# Substitutions in a nanobody against dephospho-CoA kinase

The target was dephospho-CoA kinase from Crocinitomicaceae.

Target sequence: MLKIGLTGGIGSGKSIIGKVLTIMGYPVFNSDDNAKLLMTESNDVKNEIKNVFGEEAYIDNQLNRSFLANKIFKNSAYKEQLNAIVHPAVRKAFHKWSKEQDASIIFNEAAILFETGRYTDFDYTILVTAPEEVRINRVIIRDGSNVQAVKDRINNQWPDEKKADLASYIITNDDSSLVTQQIEVILAEVKRADNQRKHN

Starting nanobody, numbered sequentially along the chain: QVQLQESGGGLVQPGGSLRLSCAASGSLFLYNQMGWYRQAPGKQREQVATIKGLAFIKYADSVKGRFTISRDNAKNTVYLQMNSLKPEDTAVYYCNAKKRPFGGGNGDSWGQGTQVTVSS

Structure prediction before any mutation:
Amino acid sequence: MLKIGLTGGIGSGKSIIGKVLTIMGYPVFNSDDNAKLLMTESNDVKNEIKNVFGEEAYIDNQLNRSFLANKIFKNSAYKEQLNAIVHPAVRKAFHKWSKEQDASIIFNEAAILFETGRYTDFDYTILVTAPEEVRINRVIIRDGSNVQAVKDRINNQWPDEKKADLASYIITNDDSSLVTQQIEVILAEVKRADNQRKHN
Amino acid sequence: QVQLQESGGGLVQPGGSLRLSCAASGSLFLYNQMGWYRQAPGKQREQVATIKGLAFIKYADSVKGRFTISRDNAKNTVYLQMNSLKPEDTAVYYCNAKKRPFGGGNGDSWGQGTQVTVSS
């Protein structure tokens, strides 16, 4: 079983690539959605969050997002502590989910892959890119944000050039490139490279 | 095994222009970086221009503002537009592809080269 990391910065259209892979019949684990699910539904994760942030982290068994955001804003060390709880739980959930899949290739879709060093957990990685102007426009249309707010969010992530140095493959998701052709070519190469690796 | 085939070299006067092409035997989407390098007689091969993805471009200081790298993914071709050519640009120009830098350690793929001669 090959494990492929799928990532891209804000406004890159990573989720579109994940949807195409799903339509093509590949299992796709969404790490961002599972992180949210675990914080809401996992007793182990909830208890660890409460131990760090206090019982106020939850109201009526629901995540108190504003409380956590305020704590993290006041002290950035809380962001690292939250990630130290959530990231291992997502990793464990992915491993469990991966054992349930009857597929030769599976994907893990995550917004932050290279920044956390988690790219080393995968056999291959795919970086979804788009020109910054395209990304900004997509986020403005989607979220109703202003240009500067979107630029600030982009600047809080690694630049795509830095990620491109580590990625196995790069997909360009601009308004003029066919993403399905790029996916098909990459997957054919991954299958060929995996067959050669098995015979060595 | 990827094959790269350069074309478009030749003899040109100083101040002239040439457009080099590099046709790849496979999809350019398989390569994290495409690039142009050159080697003058008795000198080491040097980087001229590289492109990662569609937009992450670097130029050697000696060619900035005169040379433009681009790619056409539909034609699996990388270009080097060379303007305001100087005698110092005389070299064999090589196309280079880096297939993937992580997860297996692949070597570079090189074309056979195309001669560019800038002479009055």
């Amino acid at each position: 079983m090959l494990k492929i990391g799928l990532t891209g910065g804000i406004g890159s259209g990573k989720s579109i690539i994940g949807k195409v892979l799903t339509i093509m019949g590949y299992p796709v684990f969404n790490s961002d959605d599972n992180a949210k699910l675990l914080m809401t539904e996992s007793n182990d994760v909830k208890n660890e969050i409460k131990n760090v942030f206090g019982e106020e982290a939850y109201i009526d068994n629901q995540l108190n997002r504003s409380f956590l955001a305020n704590k993290i804003f006041k002290n950035s060390a809380y962001k690292e502590q939250l990630n130290a709880i959530v990231h291992p739980a997502v990793r464990k959930a992915f491993h469990k989910w991966s054992k349930e899949q009857d597929a030769s290739i599976i994907f893990n879709e995550a917004a932050i892959l290279f920044e956390t060093g988690r790219y080393t957990d995968f056999d291959y990685t795919i970086l979804v890119t788009a020109p910054e102007e395209v990304r900004i426009n997509r986020v403005i249309i989607r979220d109703g944000s202003n240009v500067q707010a979107v630029k600030d969010r982009i600047n809080n992530q690694w630049p795509d050039e830095k990620k491109a140095d580590l990625a196995s493959y790069i997909i360009t998701n601009d308004d003029s490139s066919l993403v399905t052709q790029q996916i098909e070519v990459i997957l054919a190469e991954v299958k060929r490279a995996d067959n050669q690796r098995k015979h060595n | 095994q990827v094959q790269l085939q350069e074309s478009g070299g030749g003899l040109v006067q100083p101040g002239g222009s040439l457009r080099l092409s590099c046709a790849a035997s496979g999809s350019l989407f398989l390569y994290n970086q495409m690039g142009w390098y050159r080697q003058a007689p008795g000198k080491q091969r040097e980087q001229v221009a590289t492109i990662k993805g569609l937009a992450f471009i670097k130029y050697a200081d000696s060619v900035k503002g005169r040379f433009t790298i681009s790619r056409d993914n539909a034609k699996n071709t990388v270009y080097l537009q060379m303007n305001s050519l100087k005698p110092e640009d005389t070299a064999v120009y090589y196309c280079n592809a880096k297939k993937r830098p992580f997860g297996g350690g692949n070597g570079d793929s090189w074309g056979q080269g195309t001669q560019v001669t800038v002479s009055s």

All structures and outcomes described here were predicted by computation, and none was measured in an experiment.

## Step 1: F29H+G53M

The double substitution F29H+G53M was inferior by the score to the starting design. It put a more polar ring at position 29 in the binder's CDR1 and a long, flexible side chain at position 53 in CDR2. Neither design could be placed reliably on the target, so contacts could not explain the difference. The starting design remained the template, meaning the best design so far and the basis for the next step.

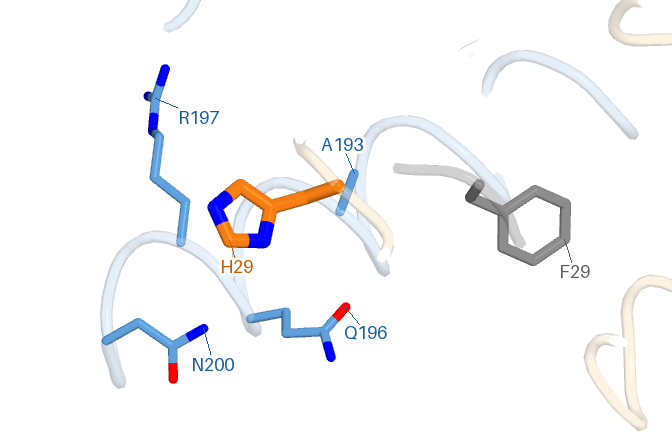
F29H, with the old binder laid onto the new pose, the old side chain in gray, the new one in orange, and target Ala193, Gln196, Arg197 and Asn200 in blue. Only one of the repeated predictions is pictured each time, with dashes for its possible hydrogen bonds; the description keeps to bonds found in a majority of the models.

## Step 2: R100Y

R100Y, in the binder's CDR3, was predicted to be damaging. A flexible, positively charged side chain gave way to a neutral aromatic one. The binding pose was uncertain both before and after, so the loss could not be traced to any particular interaction. Arg100 was retained.

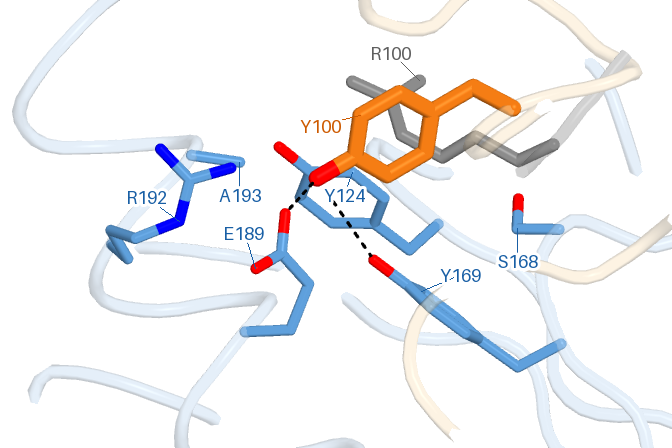
R100Y, shown with target Tyr124, Ser168, Tyr169, Glu189, Arg192 and Ala193.

## Step 3: F29I

With F29I in CDR1, the design was superior by the score. The nanobody now adopted a well-defined pose, in which Ile29 rested against Gln182, Val185 and Ile186 on a target helix. A compact, branched hydrocarbon probably suited this largely nonpolar patch better than a ring did, although the uncertain earlier pose prevented a direct comparison with Phe29. This design became the template.

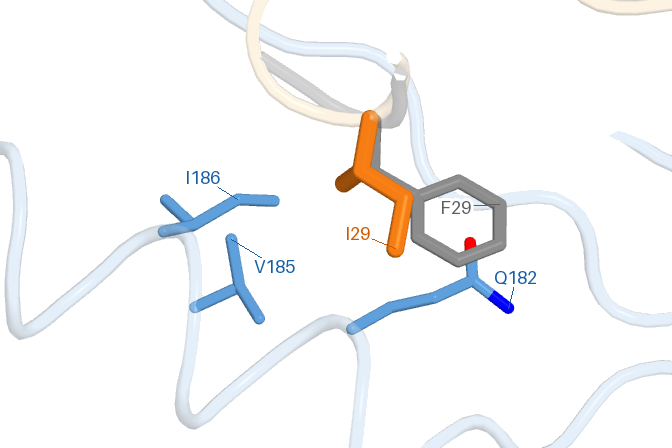
F29I, shown with target Gln182, Val185 and Ile186.

## Step 4: G53A

Adding a methyl group in CDR2 through G53A gave a design inferior to the template by the score. Binder Gly53 had only grazed target Ile170, whereas Ala53 packed against it. Elsewhere, however, binder Asn32 lost its hydrogen bond to the backbone of target Ala164. Glycine may have allowed a loop shape or a closeness of approach that mattered more than the added packing, and it was kept.

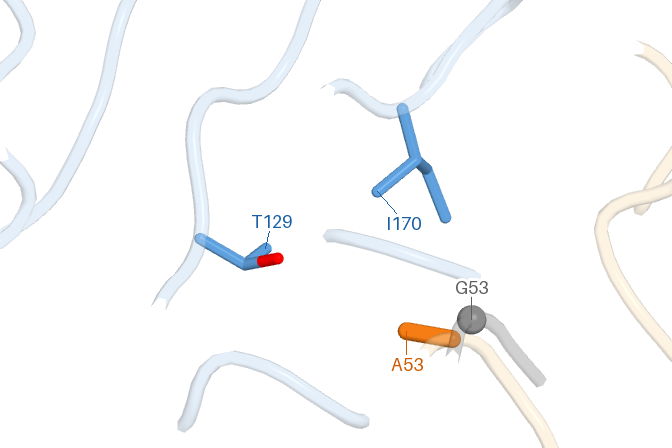
G53A, shown with target Thr129 and Ile170.

## Step 5: F102R+G103R

F102R+G103R placed two arginines in CDR3 and was predicted to be advantageous. Binder Phe102 had made only glancing contact with target Asp123 and Tyr124. Arg102 packed against both and formed a salt bridge with Asp123, though it also came near the like charge of target Arg197. Binder Arg103 lightly touched Asp123, where Gly103 had made no lasting contact.

Long, positive side chains plausibly suited the acidic target loop well enough to outweigh the repulsion, but the gain could not be divided between the two substitutions. Both entered the template.

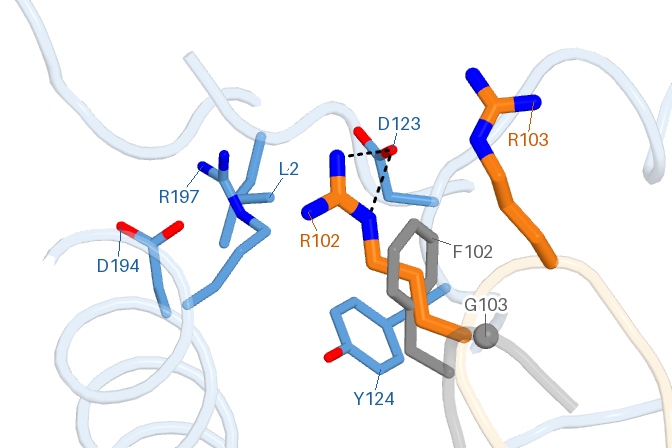
F102R+G103R, shown with target Leu2, Asp123, Tyr124, Asp194 and Arg197.

## Step 6: F56T+R100P

By the score, F56T+R100P was inferior to the template. In CDR2, Phe56 had lain against target Thr129 and Asp160, while the smaller Thr56 met Glu161 instead. In CDR3, Arg100 had donated a hydrogen bond to the backbone of target Asp165 and packed against Ala167 and Ser168. Proline, which has no such donor, kept only the Ser168 contact.

Nearby, binder Arg102 gained a hydrogen bond to the backbone of target Tyr119 but lost its packing and salt bridge with Asp123, perhaps because proline reshaped the loop. Either substitution could have caused the decline, and neither was carried forward.

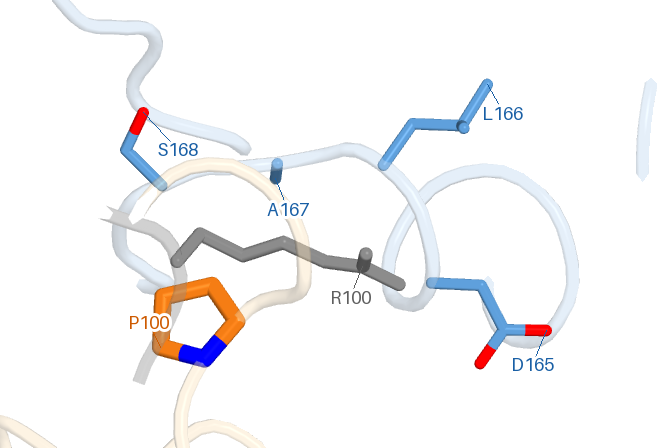
R100P, shown with target Asp165, Leu166, Ala167 and Ser168.

## Step 7: P101L

P101L made the design far superior by the score. Pro101 in CDR3 had had no persistent contact with the target, and Leu101 merely brushed target Asp123 and Tyr124, which seemed too little to explain so large a gain. The clearer change was at binder Arg103, which now packed against Asp123 and formed a salt bridge with it. Binder Lys58, meanwhile, lost its salt bridge with target Glu161.

Removing proline's backbone constraint may have freed CDR3 to bring both Arg102 and Arg103 onto the same aspartate. Leu101 joined the template.

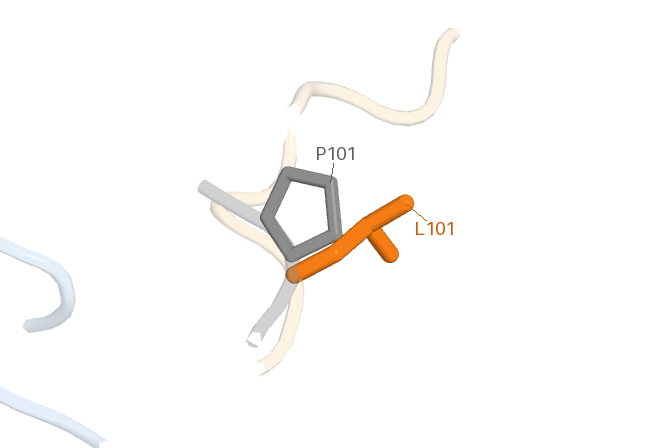
P101L, with no target residue near enough to be drawn.

## Step 8: N32K+K52N

The exchange N32K+K52N was predicted to be tolerated, leaving the design about level with the template. Asn32 in CDR1 had hydrogen-bonded to the backbone of target Ala164 and Ala167, while Lys52 in CDR2 had packed against Ala164 and formed a salt bridge with Asp165. Afterwards, Asn52 made no stable contact, and Lys32 lay against Asp165 and bonded to its backbone.

Packing shifted elsewhere too. Binder Ile29 traded target Ile186 for Val185, and binder Leu30 gained Tyr169 and Ile186, while binder Leu54 and Phe56 lost Thr172 and Thr129, respectively. The gains and losses apparently cancelled, and the template was unchanged.

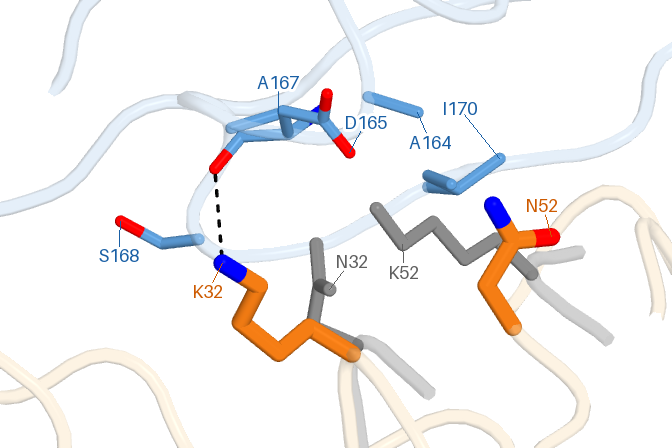
N32K+K52N, shown with target Ala164, Asp165, Ala167, Ser168 and Ile170.

## Step 9: Q33S

Q33S was essentially neutral by the score. Neither glutamine nor the shorter serine engaged the target consistently from this CDR1 position, which probably explained why the size of the side chain made so little difference. The template kept Gln33.

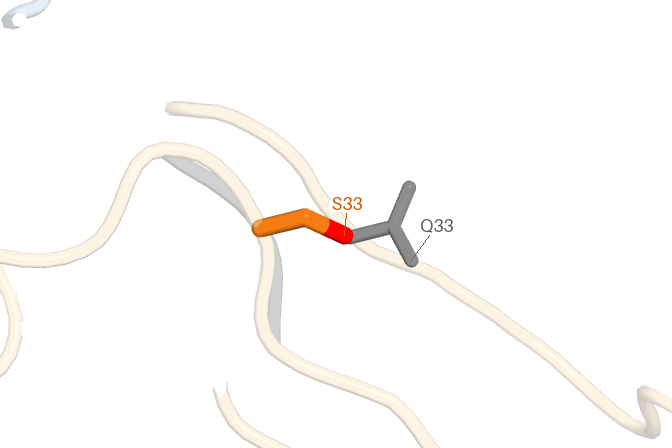
Q33S, with no target residue close enough to appear.

## Step 10: N32K+F56T

Combining N32K+F56T was predicted to be severely damaging. Binder Lys32 made a hydrogen bond to the backbone of target Asp165 in place of those from Asn32 to Ala164 and Ala167. Binder Phe56, which in this template covered target Thr129, Asp160, Glu161 and Ala164, became a threonine that reached only Glu161.

Binder Ile29, Lys52 and Lys99 also lost their packing against target Gln182, Ala164 and Glu189, respectively, although binder Arg100 gained a hydrogen bond to the backbone of Leu166. The interface seemed to have loosened broadly, but this step alone could not apportion the blame. The pair was discarded.

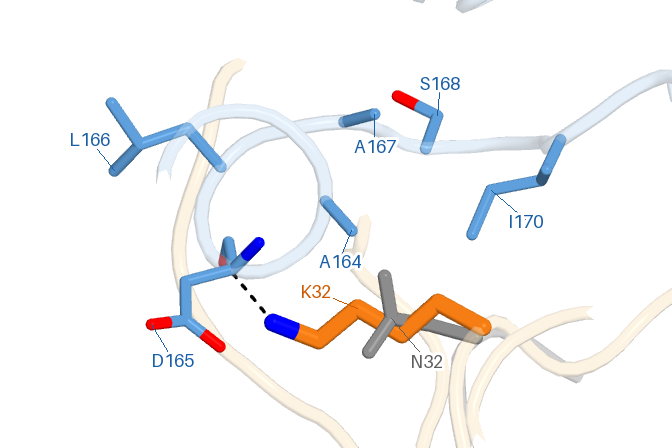
N32K, shown with target Ala164, Asp165, Leu166, Ala167, Ser168 and Ile170.

## Step 11: N32K

On its own, N32K was inferior by the score. Binder Lys32 again bonded to the backbone of target Asp165 instead of Ala164 and Ala167, and binder Arg100 again gained a bond to the backbone of Leu166. Asparagine's short amide, which can both donate and accept hydrogen bonds, probably matched this stretch of backbone better than a long amine.

The same lysine had been tolerated alongside K52N, perhaps because that pairing avoided crowding two lysines near target Asp165. The template retained Asn32.

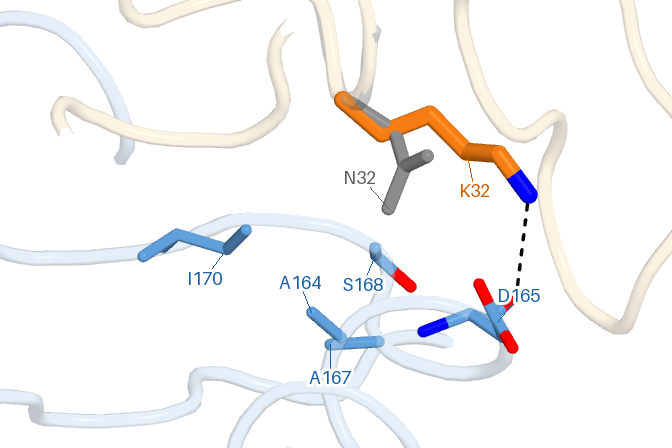
N32K, shown with target Ala164, Asp165, Ala167, Ser168 and Ile170.

## Step 12: S27R+R103A

The prediction for S27R+R103A was that it would be damaging. In CDR1, Arg27 packed against target Val185, which Ser27 had only skimmed, and binder Ile29 also gained contact with that valine. In CDR3, Ala103 lost everything Arg103 had provided: packing against target Phe122 and Asp123, plus a salt bridge and a backbone-to-backbone hydrogen bond with Asp123.

Losing this anchor was the likelier cause, although neither substitution was tested alone. Both were dropped.

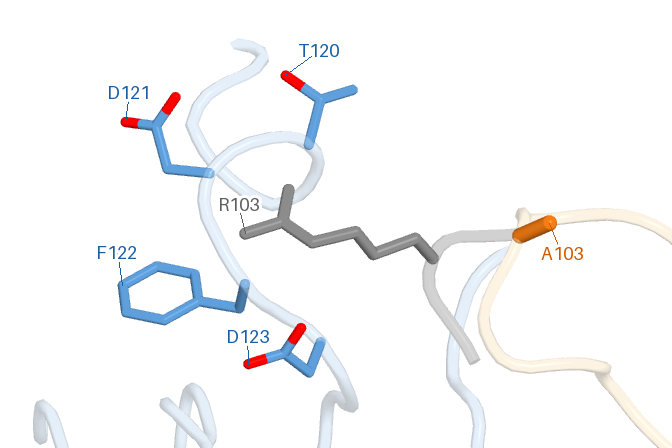
R103A, shown with target Thr120, Asp121, Phe122 and Asp123.

## Step 13: N32K+G53N

N32K+G53N came out inferior to the template by the score. Binder Asn53 packed against target Ile170 and hydrogen-bonded to Thr129 and Thr172, but its neighbours Leu54 and Phe56 lost their packing against those same threonines. Binder Lys32 again swapped asparagine's bonds for one to the backbone of target Asp165. Binder Arg100 gained a bond to the backbone of Leu166, and binder Ile29 moved from Ile186 to Val185.

Since N32K alone had also been inferior, the new polar contacts evidently did not rescue it, possibly because they displaced existing packing. The template stayed as it was.

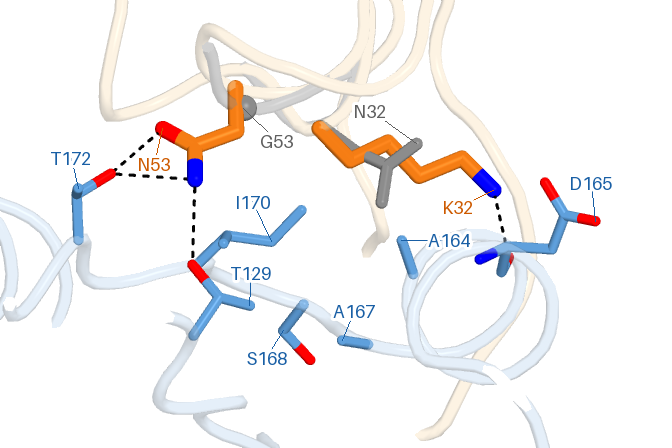
N32K+G53N, shown with target Thr129, Ala164, Asp165, Ala167, Ser168, Ile170 and Thr172.

## Step 14: N32V

N32V was predicted to be highly damaging. Valine is close to asparagine in size, but its side chain cannot make the hydrogen bonds that binder Asn32 had formed with the backbone of target Ala164 and Ala167. The nanobody no longer had a reliable pose, suggesting that those bonds helped to position it. The substitution was rejected.

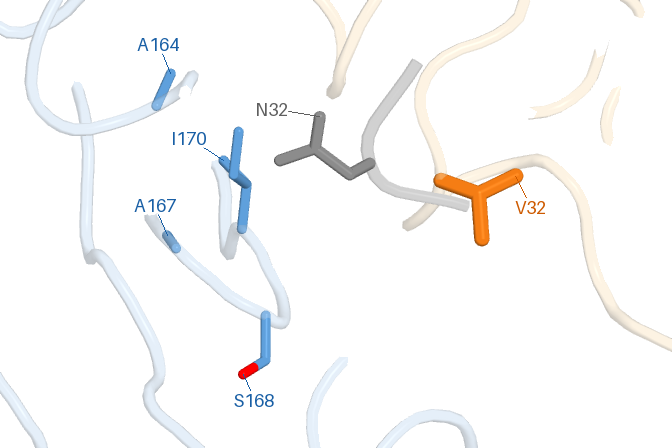
N32V, shown with target Ala164, Ala167, Ser168 and Ile170.

## Step 15: F56T

With F56T alone, the design was far inferior by the score. The ring of binder Phe56 had spanned target Thr129, Asp160, Glu161 and Ala164, and threonine preserved only the Glu161 contact. A broad ring can cover the carbon atoms of even polar side chains, and threonine was presumably too small to do so. This loss could also have accounted for much of the decline in step 10. Phe56 stayed in the template.

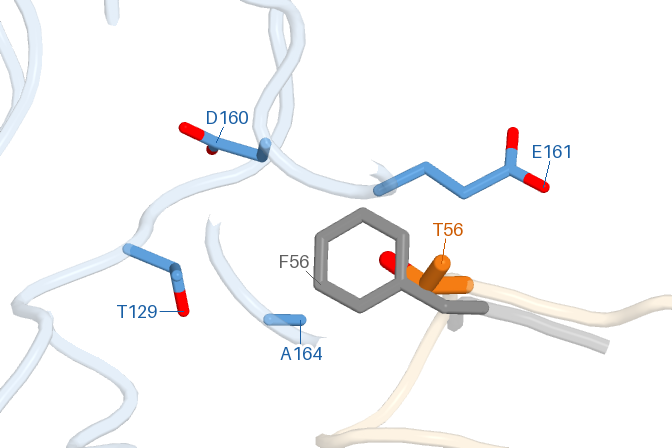
F56T, shown with target Thr129, Asp160, Glu161 and Ala164.

## Step 16: N32L

The substitution N32L was predicted to be strongly damaging. Leucine resembles asparagine in shape but lacks its amide, and binder Leu32 lost the bonds to target Ala164 and Ala167 without finding another stable contact.

The nanobody shifted on the target. Its Lys52 now bonded to the backbone of those alanines and its Tyr31 packed against Val185, while its Ile29 left Gln182 and Ile186 and its Leu30 left Val185. As with valine, the missing polar group seemed the likely cause, and the substitution was not kept.

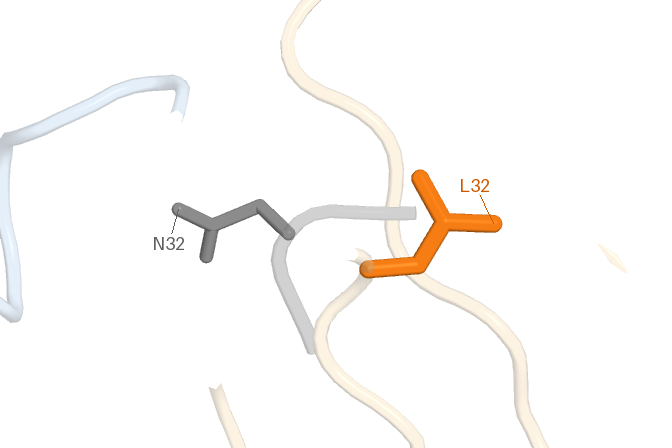
N32L, with the old binder laid onto the new pose and no target residue near enough to be drawn.

## F29I+P101L+F102R+G103R

The best design was the template established in step 7, carrying F29I+P101L+F102R+G103R. It was far superior to the starting nanobody by the score, and its interface was predicted with confidence.

Final sequence: QVQLQESGGGLVQPGGSLRLSCAASGSLILYNQMGWYRQAPGKQREQVATIKGLAFIKYADSVKGRFTISRDNAKNTVYLQMNSLKPEDTAVYYCNAKKRLRRGGNGDSWGQGTQVTVSS

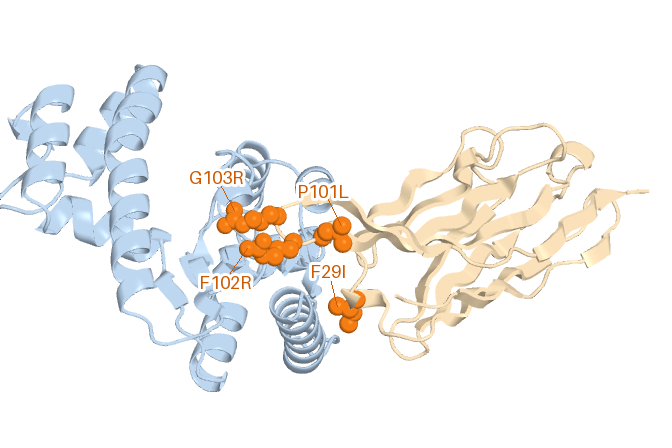
The whole final complex, with the target in pale blue, the binder in pale orange and the side chains that differ from the start as orange spheres.

In CDR1, the predictions favored an aliphatic Ile29 against target Gln182 and Ile186, with binder Leu30 beside it on Val185 and Glu189. They also favored the short amide of binder Asn32, bonded to the backbone of target Ala164 and Ala167. In CDR2, they favored glycine at 53 and a large aromatic side chain at 56. Binder Lys52 paired with target Asp165 and binder Leu54 rested on Thr172, though neither was varied alone.

In CDR3, the favored arrangement had arginines at 102 and 103 converging on target Asp123, preceded by leucine at 101. Binder Arg100 bonded to the backbone of target Asp165, and binder Lys99, which was never varied, formed a salt bridge with Glu189.

The predictions argued most strongly against a nonpolar residue at binder position 32, shrinking Phe56 to threonine, and keeping proline at 101. Alanine at 53 was also disfavored, as were lysine at 32 while Lys52 remained and every variant that removed Arg100 or Arg103.